# Substitutions in a minibinder for a YbjN domain-containing protein

The target is a YbjN domain-containing protein from the Terrabacteria group.

Target sequence: MDEMQETVEHQRCIELSKYFREQGIPNKLIDGTDVFYICVGNVSWGEQEFYIDLNDSTCVSISTLLIVGTDDVPRETMLEACNRINQNRKWHKASLYEETHGVINLEVSVPIVSEGWEYISFVLVKTFMGGTEKAYHIARDVIEG

Starting binder sequence: MARFKALTREKLGLLYIINRLKKKAGKVIADMKENKKSSEESEKELERLEKLIEKYSEELKEVN

Predicted structure:
């Protein structure tokens, strides 16, 4: 028992990726991982990639990296942007992405408590992905002052 | 948003993947230390993850 493809986590990753494709949502499995991503093109800044992570046997996580500022935005302003998102968005936990200035990580984790993907898909697509536009503009409002 | 180019997004995507792999490797290491025992499966998984990290790190170098 040695390959990623034989774990419950990886099997779930393949199943959820397939479920999304059957719902008409293209996505790409990241080779060697329990992660796939969806690229949406209907956000006001162009395109946004969402990473769906099945690495944990208890939950499905979704995250995205919002480019909301430039290198010259003070850290305190970026933290306030995260705080404002956290205060106003139930399904978007915001934190600084420390690897790159001006980037906020948004994420949520959803417990796997039943068979089927309908509930998880609703949270990931309609609430998380669908609500990211508002989170982006909350951050922009803070940064713009 | 002049910085939000397809190439910049590819770089961020690779960084995301590398960070996720490093976190998974860290969990494997932490589990081995906490358990005070290592298994052949844990060592194989760590080697696999390290190879993937190297693969994507090399890809990152080719993206500008």

All structures and binding outcomes here are computed predictions, not measurements.

## Variant 1

Q: Weaker or stronger in prediction: the binder with Tyr16Phe and Glu45Lys?

A: Neither, so the starting sequence remains the working design. Phe16 still packs against the target's Tyr51 and Leu65 but lacks the hydroxyl that bonded to Ser63, suggesting that this bond is dispensable. Binder position 45 loses only a glancing contact with target Met4.

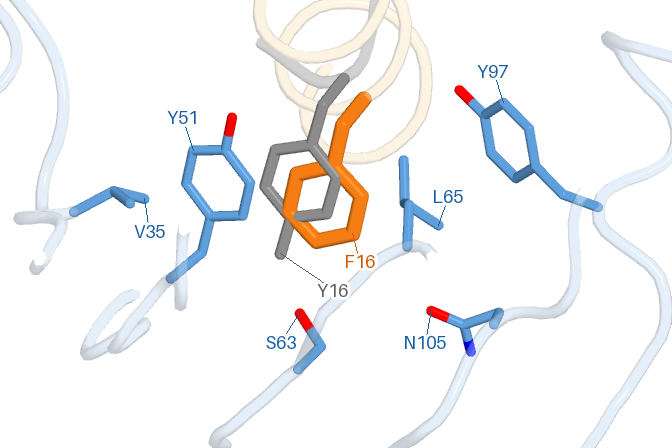
Tyr16Phe is shown with the old side chain gray, the new one orange, and target residues, including Tyr51, Ser63 and Leu65, blue. Here and below, any dashes link polar atoms that lie close in one sampled model; the text follows the consensus of the predictions, so the two can differ.

## Variant 2

Q: Do Leu15His and Asn19Ala weaken predicted binding?

A: No, it looks unaffected, and neither is kept. The binder's Leu15 and Asn19 only graze the target. His15 rests against target Tyr97 and hydrogen-bonds to it through the binder's backbone, with no evident benefit, while Ala19 makes no lasting contact.

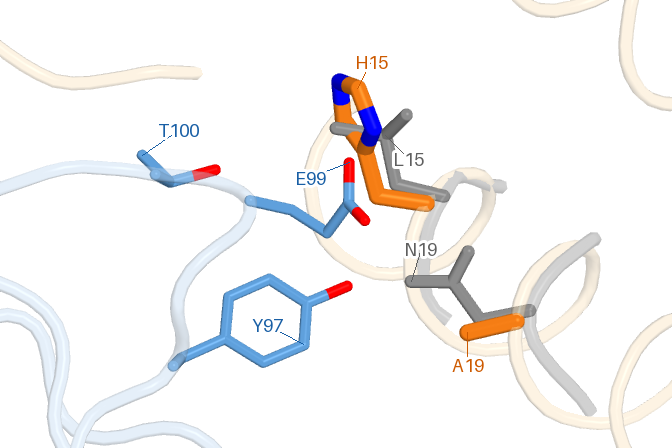
Leu15His and Asn19Ala appear with target Tyr97, Glu99 and Thr100.

## Variant 3

Q: Do Gly13Arg and Lys51Arg reduce the binder's computed affinity?

A: No, computed affinity rises greatly, and both enter the working design. Gly13 only brushes target Tyr51, whereas Arg13 lies against the target's Tyr37 and Tyr51 and forms a salt bridge with Glu49. A long, positive side chain suits aromatic rings beside an acid. Binder position 51 has no steady contact either way, so Arg13 is the likelier cause, though it is not tested alone.

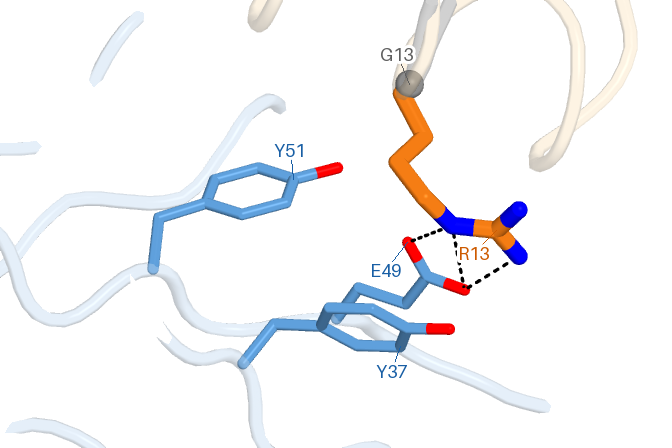
Gly13Arg appears with target Tyr37, Glu49 and Tyr51.

## Variant 4

Q: Weaker or stronger in prediction: the binder with Leu12Tyr and Ile17Leu?

A: Weaker in the model, so both are dropped. Leu12 touches the target's Leu65 and Ile67, but Tyr12 keeps only Ile67. Leu17 preserves the contact with target Ile30. Elsewhere, binder Tyr16 parts from target Leu65, and binder Lys55 loses its salt bridge to target Asp31. A bulky ring with a polar tip may fit the hydrophobic patch poorly, although Leu17 could contribute.

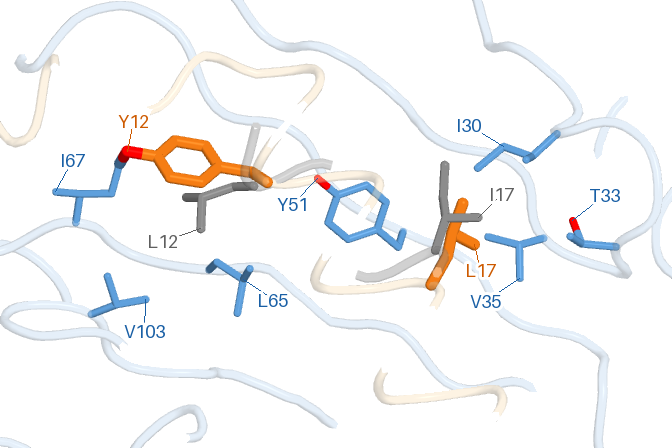
Leu12Tyr and Ile17Leu appear with target Ile30, Leu65 and Ile67.

## Variant 5

Q: Does Glu45Gln weaken modelled binding?

A: No, it looks unchanged, and Glu45 stays. Neither side chain engages the target steadily. The binder's Arg48, Lys55 and Tyr56 lose polar links to the target's Asp31–Gly32 loop, while binder Leu12 and Leu21 gain packing. These shifts may be minor or may cancel.

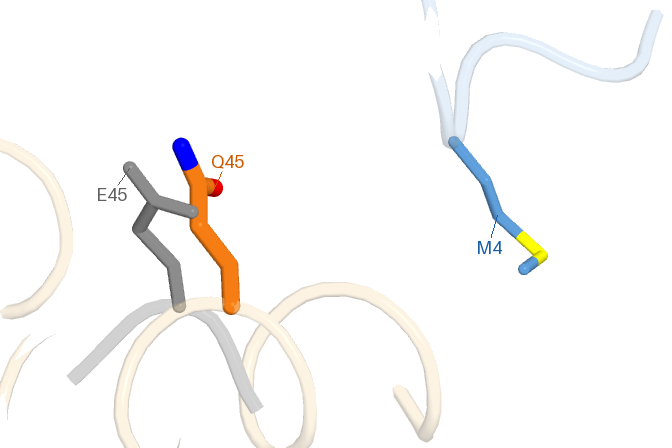
Glu45Gln appears with target Met4.

## Variant 6

Q: Do Arg9Lys and Arg13Met reduce predicted affinity?

A: Yes, predicted affinity falls, and neither is kept. Binder position 9 switches its salt bridge from target Glu47 to Glu49 and adds a hydrogen bond to Gln48. Met13 still covers the target's Tyr37 and Tyr51 but has no charge to pair with Glu49. That loss is a plausible cause, though the substitutions cannot be separated.

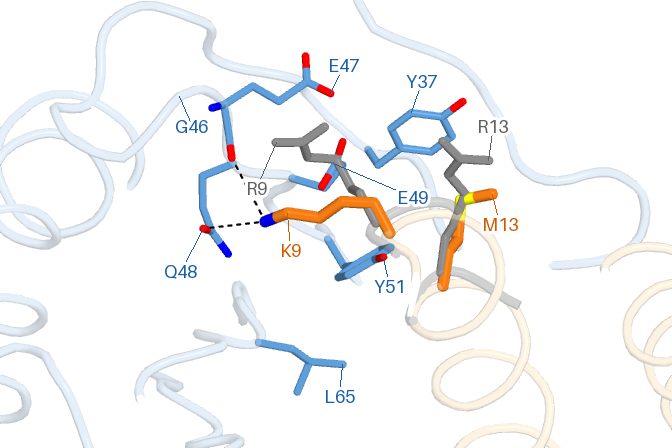
Arg9Lys and Arg13Met appear with target Tyr37, Glu47, Glu49 and Tyr51.

## Variant 7

Q: Weaker or stronger in prediction: the binder with Tyr16Arg and Arg48Asn?

A: Much weaker as computed, so both are discarded. Arg16 keeps target Tyr51 and gains hydrogen bonds to Ser63 and Tyr97, but gives up the packing on Leu65. Asn48 loses the bond to the backbone of target Gly32. That bond also vanishes harmlessly in variants 1 and 5, so replacing a ring with a charge on a largely nonpolar surface is the likelier problem.

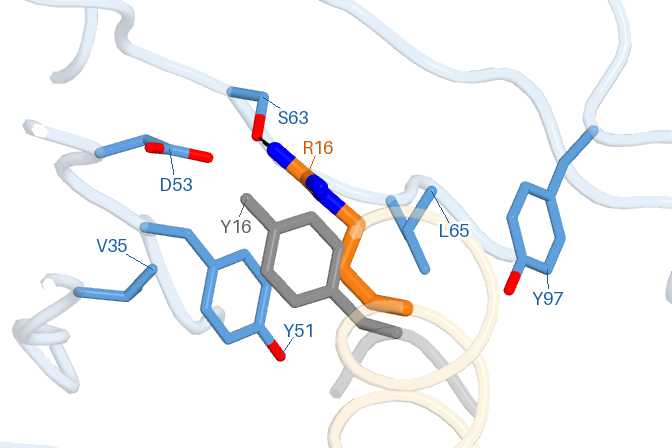
Tyr16Arg appears with target Tyr51, Ser63, Leu65 and Tyr97.

## Variant 8

Q: Do Arg9Glu and Arg48Pro weaken predicted binding?

A: Yes, they do, and the working design stands. Glu9 forfeits the salt bridge with target Glu47 and brings a negative charge close to target Glu49. Pro48 loses the bond to target Gly32 and sits in a helix, which proline tends to disrupt. Either effect could be responsible.

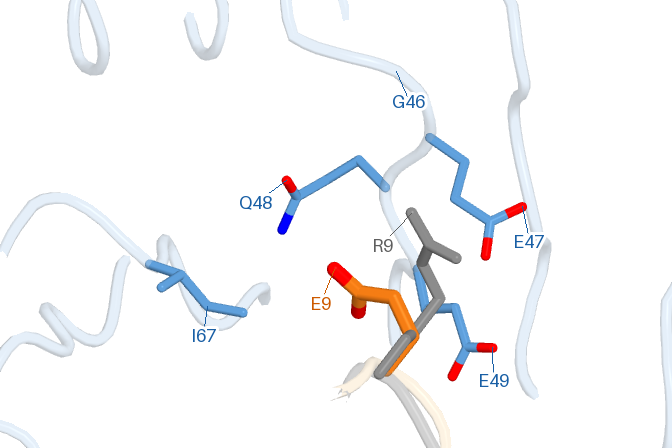
Arg9Glu appears with target Glu47, Gln48 and Glu49.

## Variant 9

Q: Does Arg9Gln reduce the binder's computed affinity?

A: No, computed affinity increases, and Gln9 joins the working design. Arginine's salt bridge and backbone bond with target Glu47 give way to hydrogen bonds with the target's Gln48 and the backbone of Glu49 and Leu65. Glutamine's amide both donates and accepts hydrogen bonds, which apparently suits this site better than a positive charge despite the nearby acids.

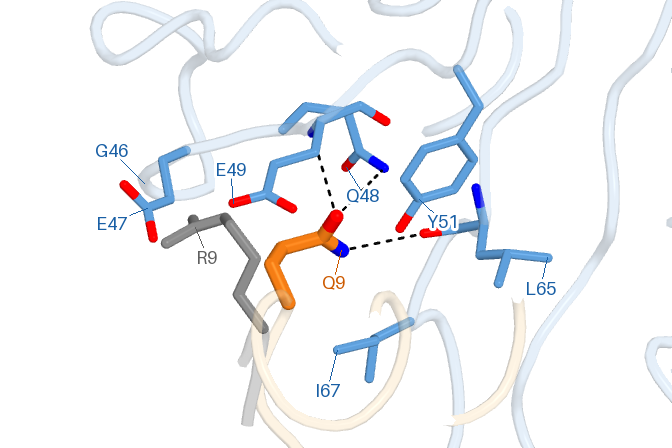
Arg9Gln appears with target Glu47, Gln48, Glu49 and Leu65.

## Variant 10

Q: Weaker or stronger in prediction: the binder with Leu7Ile and Tyr16Phe?

A: Neither, and the pair is set aside. Like leucine, Ile7 contacts the target's Ile67 and Thr100. Phe16 stays on target Tyr51 and exchanges a hydrogen bond to Asp53 for packing against Val35. Again the ring seems to matter more than its hydroxyl.

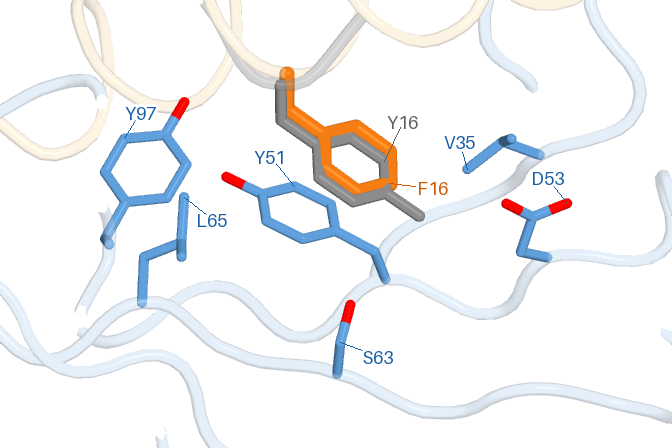
Tyr16Phe appears with target Val35, Tyr51 and Asp53.

## Variant 11

Q: Do Arg13Gln and Arg48Gln weaken modelled binding?

A: Yes, they do, so both arginines stay. Gln13 keeps target Tyr37, but loses Tyr51 and offers Glu49 a hydrogen bond in place of a salt bridge. Gln48 no longer bonds to target Gly32. The shorter, neutral residue at binder position 13 probably hurts, though the changes come together.

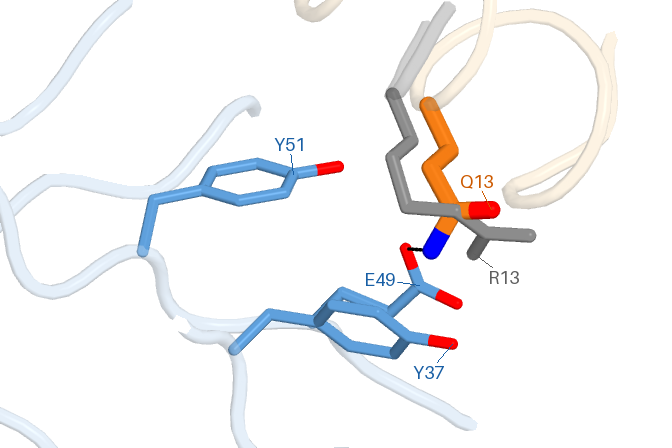
Arg13Gln appears with target Tyr37, Glu49 and Tyr51.

## Variant 12

Q: Do Arg13Lys and Glu45Gln reduce predicted affinity?

A: Yes, predicted affinity decreases, and neither is kept. Lys13 retains the salt bridge to target Glu49 and contact with Tyr37, but loses Tyr51. The binder's Leu7 and Gln9 also shed contacts. Glu45Gln alone is neutral in variant 5, which points to the lysine. Charge seems insufficient without arginine's broad, flat guanidinium group.

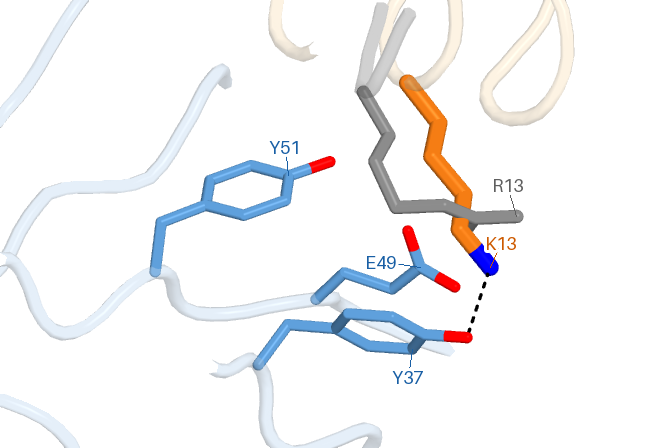
Arg13Lys appears with target Tyr37, Glu49 and Tyr51.

## Variant 13

Q: Weaker or stronger in prediction: the binder with Leu12Ser?

A: Far weaker in the model, so Leu12 stays. Leucine nestles among the target's Leu65, Ile67, Tyr97 and Val103, while small, polar serine hardly reaches Tyr51 and Leu65. Binder Gln9 also loses its bond to the backbone of target Leu65. This single substitution suggests that Leu12 is a hydrophobic anchor.

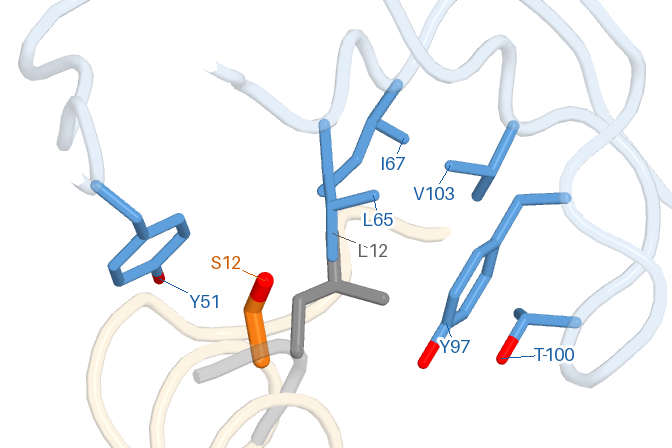
Leu12Ser appears with target Leu65, Ile67, Tyr97 and Val103.

## Variant 14

Q: Do Leu15Phe and Tyr56Phe weaken computed binding?

A: No, it looks about the same, and neither is adopted. Phe15 turns a marginal contact into packing against the target's Tyr97 and Glu99. Phe56 trades a hydrogen bond to the backbone of target Asp31 for contact with Ile30. The contacts do not explain why the extra packing brings no gain.

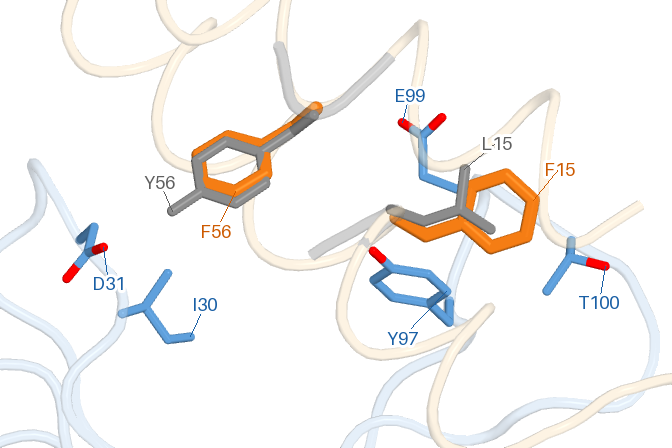
Leu15Phe and Tyr56Phe appear with target Ile30, Asp31, Tyr97 and Glu99.

## Variant 15

Q: Do Arg20Tyr and Lys22Arg reduce predicted affinity?

A: No, predicted affinity rises, and both enter the working design. Tyr20 gives up arginine's salt bridge with target Asp53, settling against the target's Thr33 and Val35 and hydrogen-bonding to the Asp34 backbone. Binder Tyr16 also loses its bond to target Asp53. Binder position 22 makes no lasting contact either way, so tyrosine's mix of packing and hydrogen bonding is the probable cause, though it is not isolated.

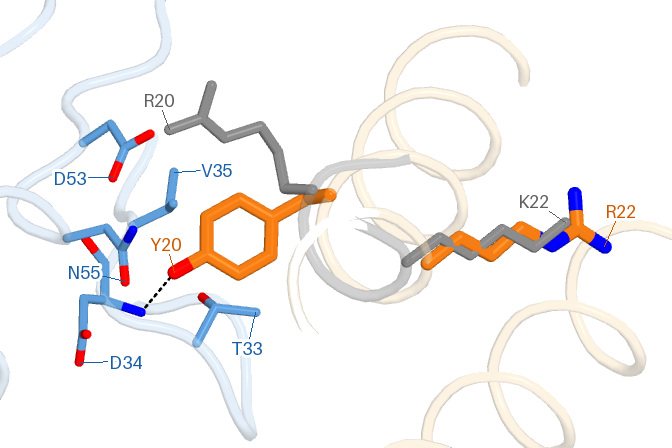
Arg20Tyr and Lys22Arg appear with target Thr33, Asp34, Val35 and Asp53.

## Variant 16

Q: Weaker or stronger in prediction: the binder with Gln9Met and Leu12Phe?

A: Much weaker as modelled, and both are rejected. Met9 touches the target's Glu47 and Glu49 but cannot reproduce glutamine's hydrogen bonds. Phe12 keeps target Ile67 and Val103 and gains Thr100, but loses Leu65 and Tyr97. The missing bonds, an oversized ring or both may explain the drop.

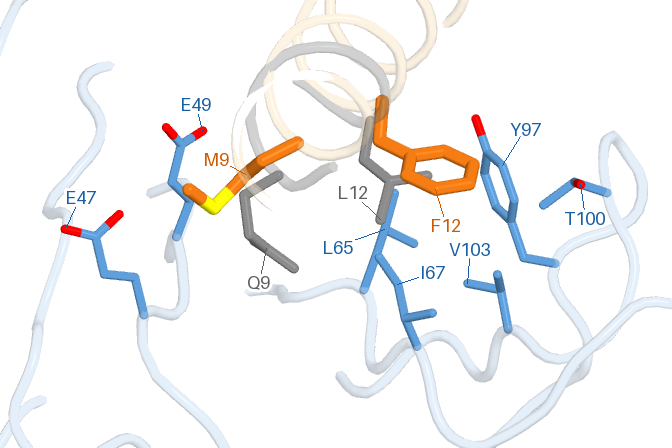
Gln9Met and Leu12Phe appear with target Glu49, Leu65, Ile67 and Val103.

## The resulting design

The best design overall is variant 15, which carries Arg9Gln, Gly13Arg, Arg20Tyr, Lys22Arg and Lys51Arg. It is predicted to bind far better than the starting binder, and its interface is modelled with confidence.

Final binder sequence: MARFKALTQEKLRLLYIINYLRKKAGKVIADMKENKKSSEESEKELERLERLIEKYSEELKEVN

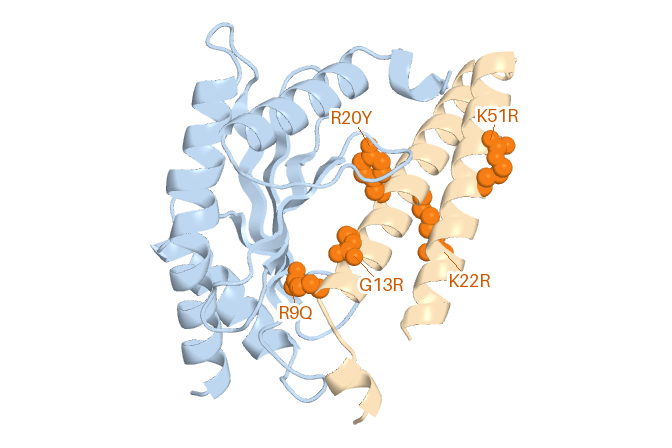
The whole final complex shows the target in pale blue and the binder in pale orange, with side chains that differ from the start as orange spheres.

## What this target wants from a binder

The predictions favor an interface carried by the binder's second helix. Position 9 does best with glutamine, bonding to the target's Gln48 and the backbone of Glu49 and Leu65. Binder position 12 prefers leucine for the hydrophobic patch around target Leu65 and Ile67. Binder position 13 appears to need arginine, which combines a salt bridge to target Glu49 with packing against Tyr37 and Tyr51.

They also favor tyrosine or phenylalanine at binder position 16, against target Tyr51, and probably tyrosine at binder position 20, over target Thr33 and Val35. The binder's third helix adds polar links to target Asp31 and Gly32 that seem less decisive, and binder positions 7, 15, 19, 45 and 56 tolerate the substitutions tried.

The clearest thing to avoid in the binder is a small, polar residue at position 12. On the less certain evidence of paired substitutions, the predictions also disfavor aromatic rings at 12, glutamate or methionine at 9, arginine at 16, and replacing Arg13. Every variant that replaces binder Arg48 also fares worse, though always alongside another suspect change.